The target is a PWI domain-containing protein from Acanthomorphata.

Target sequence: MADLEQWVKDRLHDILGLSDRHVAQFIIGTARKSSSQQDFVSRLKQTGTIDIDQNVVAFAEELYEKVST

Starting minibinder sequence: SLEEVRRRIEEIRREIEEVRREVRRGRARRVIRRRARRIVREGRRIIDELNPDDEEARELIHEINQLLLGLVLLVMAANN

The two are predicted to dock like this:
Amino acid sequence: MADLEQWVKDRLHDILGLSDRHVAQFIIGTARKSSSQQDFVSRLKQTGTIDIDQNVVAFAEELYEKVST
Amino acid sequence: SLEEVRRRIEEIRREIEEVRREVRRGRARRVIRRRARRIVREGRRIIDELNPDDEEARELIHEINQLLLGLVLLVMAANN
Repeated sequence: MADLEQWVKDRLHDILGLSDRHVAQFIIGTARKSSSQQDFVSRLKQTGTIDIDQNVVAFAEELYEKVST
Repeated sequence: SLEEVRRRIEEIRREIEEVRREVRRGRARRVIRRRARRIVREGRRIIDELNPDDEEARELIHEINQLLLGLVLLVMAANN
């Protein structure tokens, strides 16, 4: 649980150069609410910010797997 | 006030749209990340001002988190 939030915060640091607890907790919560990996990816696509690319899908798949274990 | 919070949220939306345009134009990754960090910090400041016991404030917090998540995904895509 706490290790998962830290993993996400570390990924945010890699992406932005800063980590944010609120965003980390929000994306984890979104993954937990999702009924499947495909549902999680669909929810991310609904943010409407950009066409989802392969790297975003890979991140989502990895996060969903971690939430599921 | 909640009206001022809504105005600040709309400003965040406009700034995210600007980041999206810069990503499409192929603007340098460093510039994109810097703009995104500024937006994340502003969103956090707004959330810190809101009272999470208030239902309307919780709705605004959720909206901000959705915007910031979308921004993170946009920057993730731009890093490639």

All structures and binding outcomes here are predicted from modeled complexes rather than measured.

## Round 1: R20K, R37E, D48N

Binder R20 hydrogen-bonds to the backbone of target G48, and binder D48 grazes target H22. Binder R37 lies against target L16, G17 and L18, hydrogen-bonding to the L16 backbone. If R20K, R37E and D48N are engineered in, the target is predicted to find the binder a looser partner.

K20 and N48 behave as before, but E37 touches only target L18, making its lost contacts the likeliest cause. The starting sequence remains the working design.

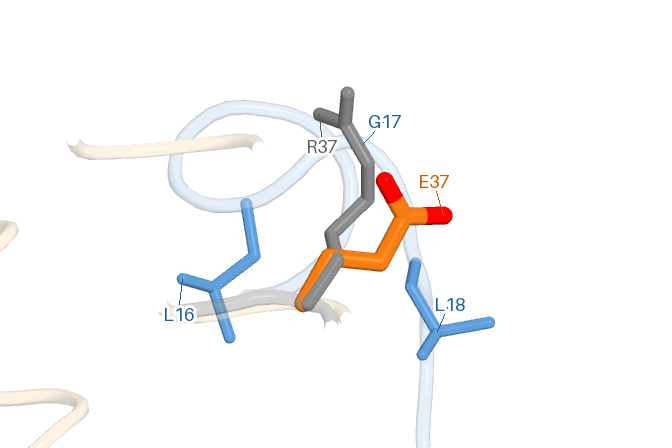
R37E beside target L16, G17 and L18, with the old side chain gray, the new one orange and target residues blue. Only one of the repeated predictions is pictured each time, with dashes for its possible hydrogen bonds; the text follows the consensus of the predictions, so the two can differ.

## Round 2: R33M, A77V, N79M

Binder R33 and N79 both hydrogen-bond to the backbone of target I15, while binder A77 skims target I50, D53 and V56. It would seem that R33M, A77V and N79M leave predicted affinity far lower.

No reliable complex emerges. Methionine side chains cannot donate those hydrogen bonds, which may explain the loss, though no mutation is isolated.

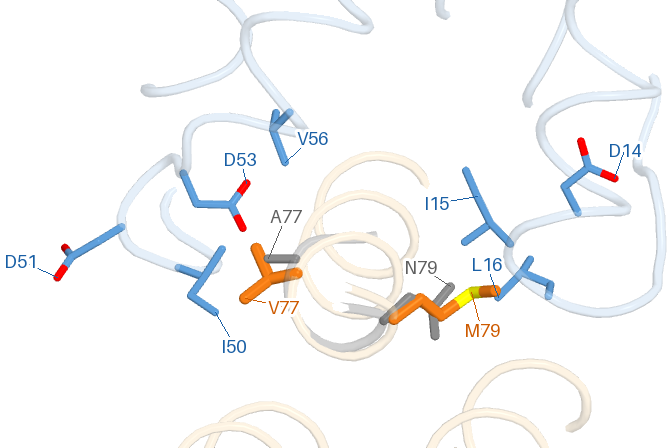
A77V and N79M laid onto the earlier pose, near target I15, I50, D53 and V56.

## Round 3: R33Y

R33Y alone replaces the arginine bonded to the backbone of target I15. The variant is predicted to perform far worse than the working design.

The model cannot place it with confidence. A rigid ring probably cannot reach the backbone as flexible arginine does.

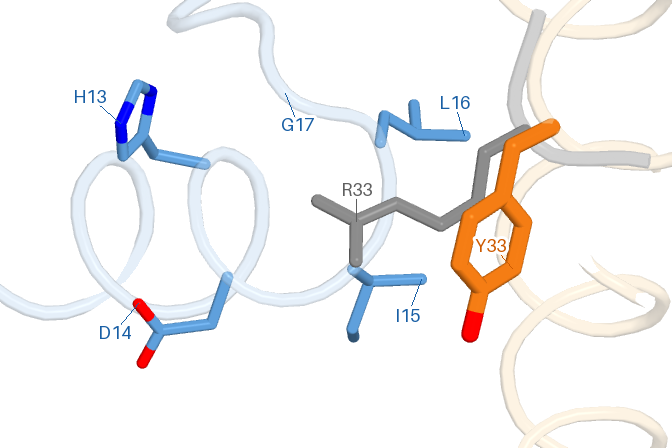
R33Y beside target H13 through G17.

## Round 4: R33W

R33W puts a larger ring in place of the same link to target I15. If you make this mutation, predicted binding goes down sharply.

Again there is no dependable pose. Both single substitutions suggest that this site needs arginine's reach and hydrogen bonding, so R33 stays.

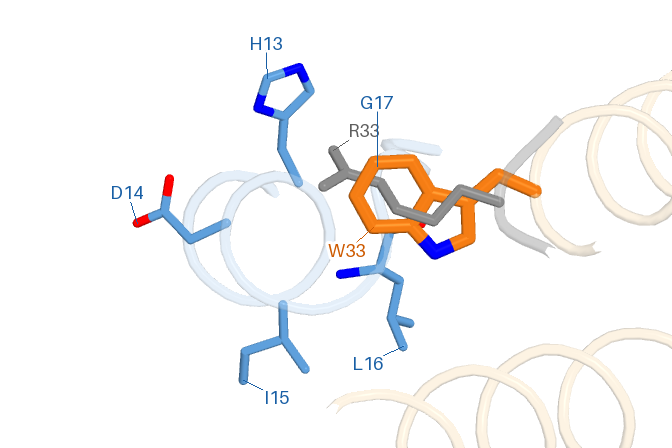
R33W beside target H13 through G17.

## Round 5: N65I

Binder N65, on helix 3, rests against target F26. Owing to N65I, the modeled complex strengthens.

I65 touches both H22 and F26 of the target. Among other shifts, binder I47 reaches target H22 and binder L69 reaches target V23. A nonpolar side chain probably suits the two rings better than an amide does. N65I enters the working design.

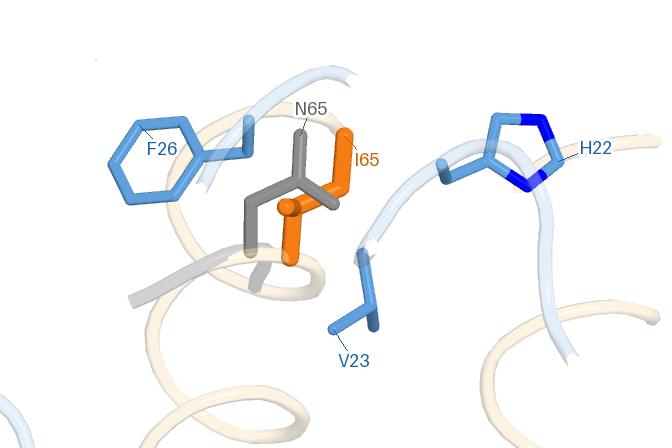
N65I beside target H22, V23 and F26.

## Round 6: Q66L, M76I, N80S

Binder Q66 touches target F26, binder M76 nestles among target I15, N55, V56 and F59, and the binder's terminal N80 brushes target D53 and N55. From what the model says, Q66L, M76I and N80S together likely diminish binding greatly.

L66 and I76 keep the same neighbors, and S80 grazes only target N55. Binder R20 loses its bond to target G48, and binder L69 leaves target V23. These modest changes do not clearly explain so large a drop.

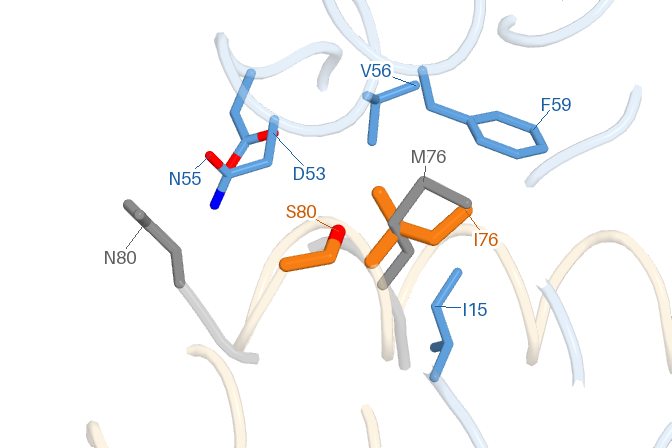
M76I and N80S near target I15, D53, N55, V56 and F59.

## Round 7: R20W, R44E, M76E

Binder R20 hydrogen-bonds to target G48 and T49, binder R44 forms a salt bridge with target D20, and binder M76 occupies its largely nonpolar pocket. With R20W, R44E and M76E engineered in, the target is expected to find the binder a much looser partner.

No convincing pose results. Plausibly, E44 repels target D20 and the charge of E76 is costly to bury, but the effects cannot be separated.

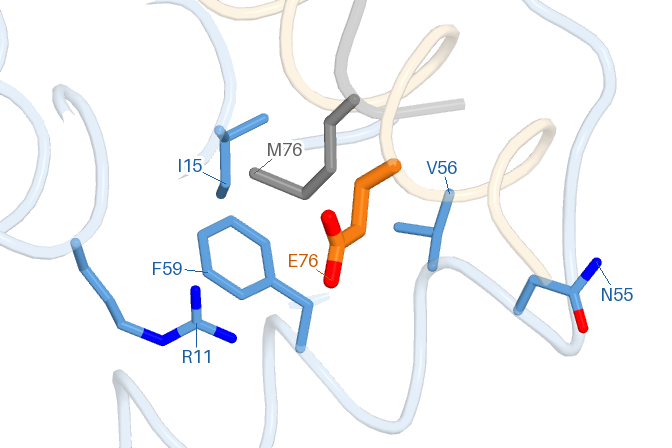
M76E near target R11, I15, N55, V56 and F59.

## Round 8: R44N, L69M, L73I

Binder R44 pairs with target D20, binder L69 contacts target V23, F26, I27 and T47, and binder L73 meets target L44. It would seem that R44N, L69M and L73I leave computed affinity much lower.

N44 hydrogen-bonds to target D20, M69 trades target V23 for L44, and I73 adds target G48, I50 and V56. Binder L74 loses target I50. The leucines may simply fit better, though the contacts do not settle the cause. No mutation is kept.

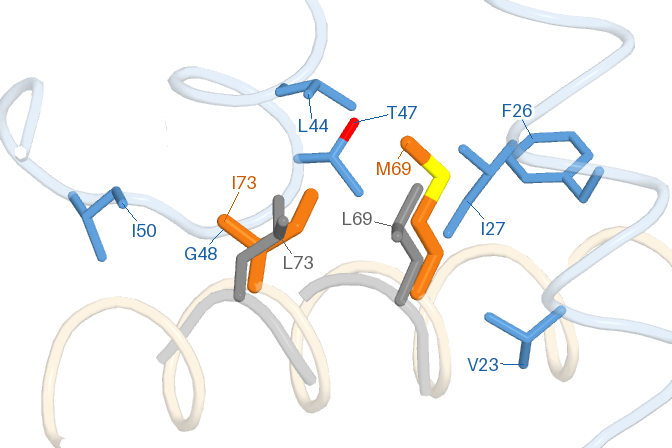
L69M and L73I near target V23, F26, I27, L44, T47 and I50.

## Round 9: A57T, I65L

Binder A57 has no lasting target contact, while binder I65 touches target H22 and F26. The variant with A57T and I65L is predicted to outperform the working design.

L65 adds target V23, and binder V72 gains target I15. Since T57 makes no steady contact either, leucine's shape is the likelier cause. Both mutations are carried forward.

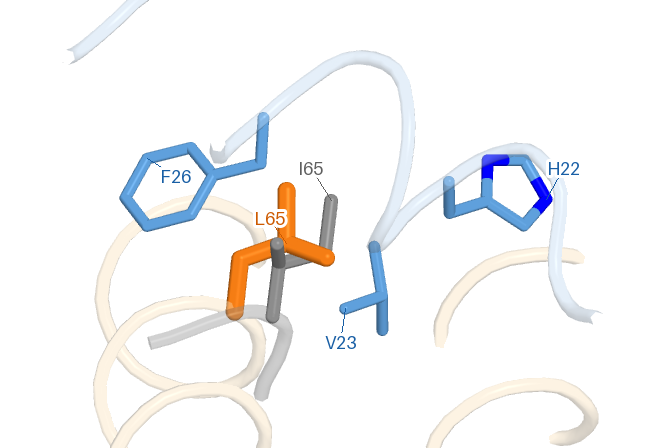
I65L beside target H22, V23 and F26.

## Round 10: N79R

Binder N79, at the end of helix 3, hydrogen-bonds to the backbone of target I15. If you make N79R, predicted binding stays about where it was.

R79 finds no steady partner, and binder R33 loses a bond to the backbone of target D14. Both lost bonds appear dispensable, but the working design keeps N79.

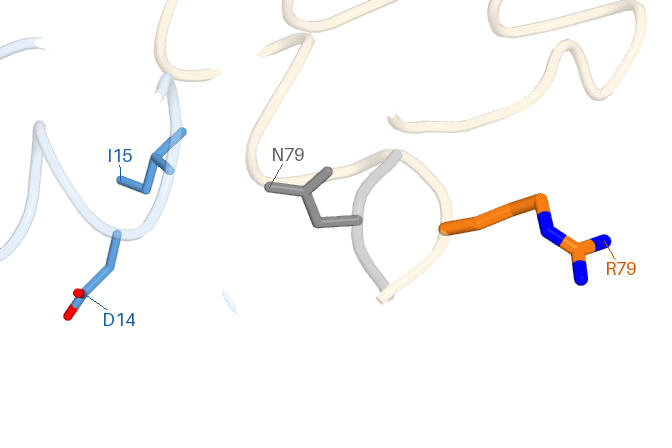
N79R beside target D14 and I15.

## Round 11: L65F, V72W

Binder L65 touches target H22, V23 and F26, and binder V72 touches target L12 and I15. Owing to L65F and V72W, the modeled complex weakens.

W72 hydrogen-bonds to the backbone of target L12 and spreads onto target L16, L18, S19 and V23. However, F65 loses target V23, and binder R20 leaves target T49. Either ring may be too bulky, and neither is kept.

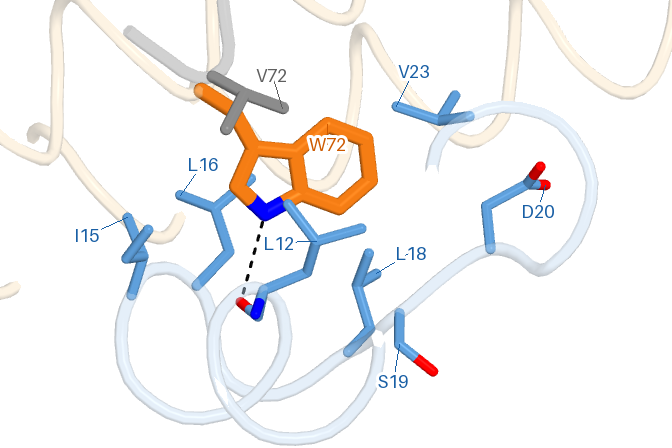
V72W among target L12, I15, L16, L18, S19 and V23.

## Round 12: L68R

Binder L68 sits against target V23. According to the model, L68R likely diminishes binding severely.

The binder no longer docks convincingly, probably because a long, charged side chain is unwelcome at this nonpolar contact.

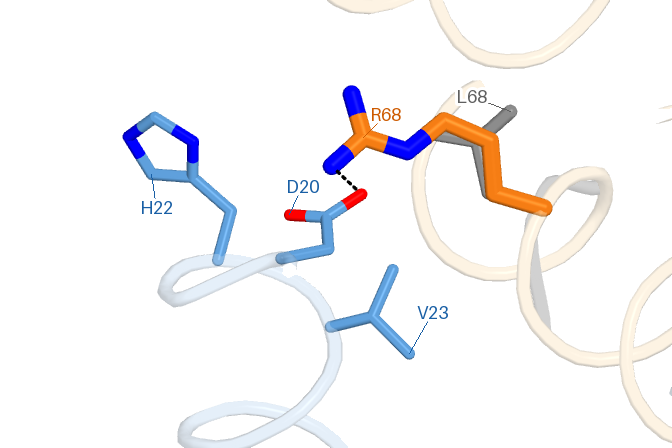
L68R near target D20, H22 and V23.

## Round 13: I12L, R44S, V72Y

Binder I12, on helix 1, has no steady target contact. Binder R44 pairs with target D20, and binder V72 meets target L12 and I15. If I12L, R44S and V72Y are engineered in, the target is predicted to find the binder a tighter partner.

Y72 adds target L16 and V23 and hydrogen-bonds to the backbone of target L18. S44 hydrogen-bonds to target D20, binder D48 gains a salt bridge with target R21, and binder L12 remains unengaged. Tyrosine may fill space that valine leaves empty, and removing arginine may ease repulsion from target R21, though neither effect is isolated. All three mutations join the working design.

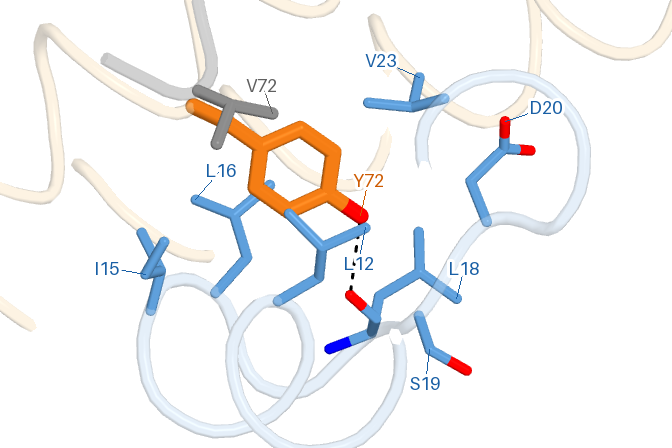
V72Y among target L12, I15, L16, L18 and V23.

## Round 14: L65I

Binder L65 now touches target H22 and F26. It would seem that L65I leaves predicted affinity lower.

I65 keeps both partners, so contacts alone do not explain the result. Isoleucine branches nearer the backbone and may suit this helix less well, consistent with round 9. L65 stays.

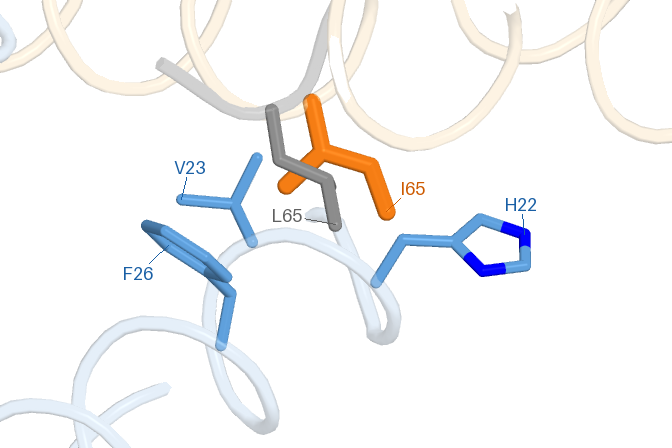
L65I beside target H22, V23 and F26.

## Round 15: Q66T

Binder Q66 leans on target F26. The Q66T variant is predicted to perform on par with the working design.

T66 touches target T47 instead, apparently an even trade. Q66 is retained.

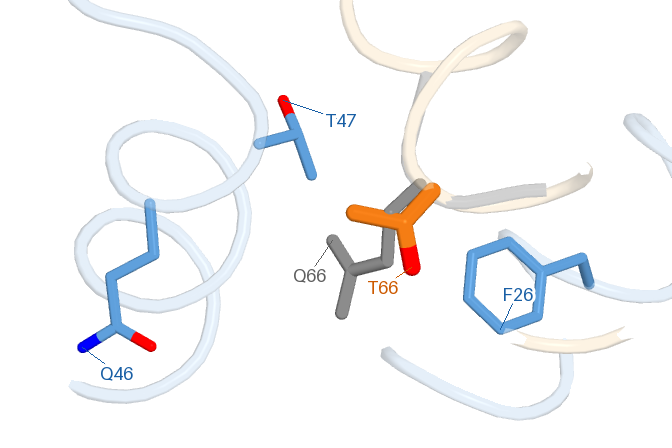
Q66T near target F26, Q46 and T47.

## Round 16: D48S, L65Y

Binder D48 forms a salt bridge with target R21 and a hydrogen bond with target H22, while binder L65 touches target H22 and F26. If you make D48S and L65Y, predicted binding falls steeply.

Y65 contacts target H22, V23 and F26, but S48 loses both partners and binder I47 leaves target H22. Lost polar bonds, crowding by the ring, or both may be responsible. Neither mutation is kept.

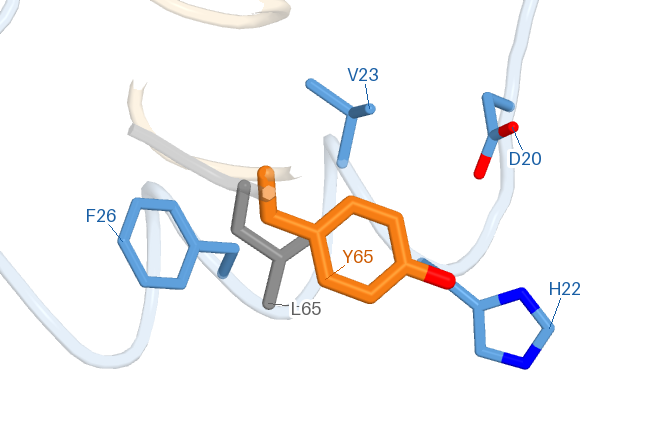
L65Y near target D20, H22, V23 and F26.

## What the target wants

The best design comes from round 13. It carries I12L, R44S, A57T, N65L and V72Y, and is predicted to bind far better than the start.

Final sequence: SLEEVRRRIEELRREIEEVRREVRRGRARRVIRRRARRIVREGSRIIDELNPDDEETRELIHEILQLLLGLYLLVMAANN

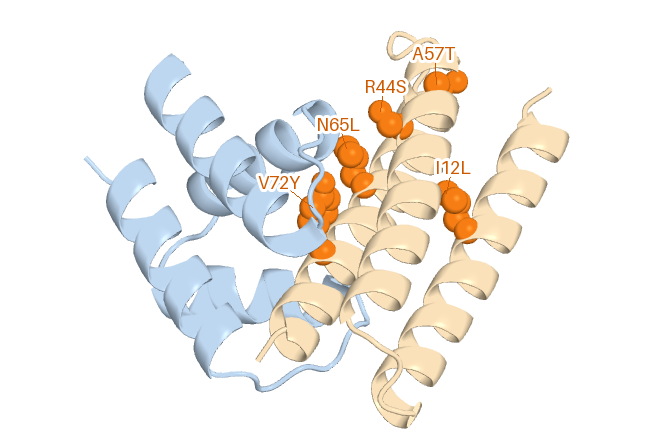
The final complex, with the target pale blue, the binder pale orange and side chains that differ from the start as orange spheres.

The predictions favor a nonpolar face on binder helix 3. Leucine suits position 65, against target H22 and F26, while binder L68, L69 and L73 cover target V23, F26, I27 and L44. Binder V75 and M76 extend this face to target I15, L16, V56 and F59. At binder position 72, tyrosine supplies both packing and a hydrogen bond.

On helix 2, they favor polar anchors: R33 especially, and probably R37, bonded to the target backbone from D14 to L16, with serine at 44 facing target D20 and aspartate at 48 facing target R21. Binder positions 66 and 79 tolerate the single changes tried.

The predictions argue against replacing binder R33 or putting arginine at 68. Less certainly, because these changes come in combinations, they also disfavor glutamate at 37, 44 or 76, aromatic rings at 65, tryptophan at 72, and reshaping the side chains at 69, 73 and 76.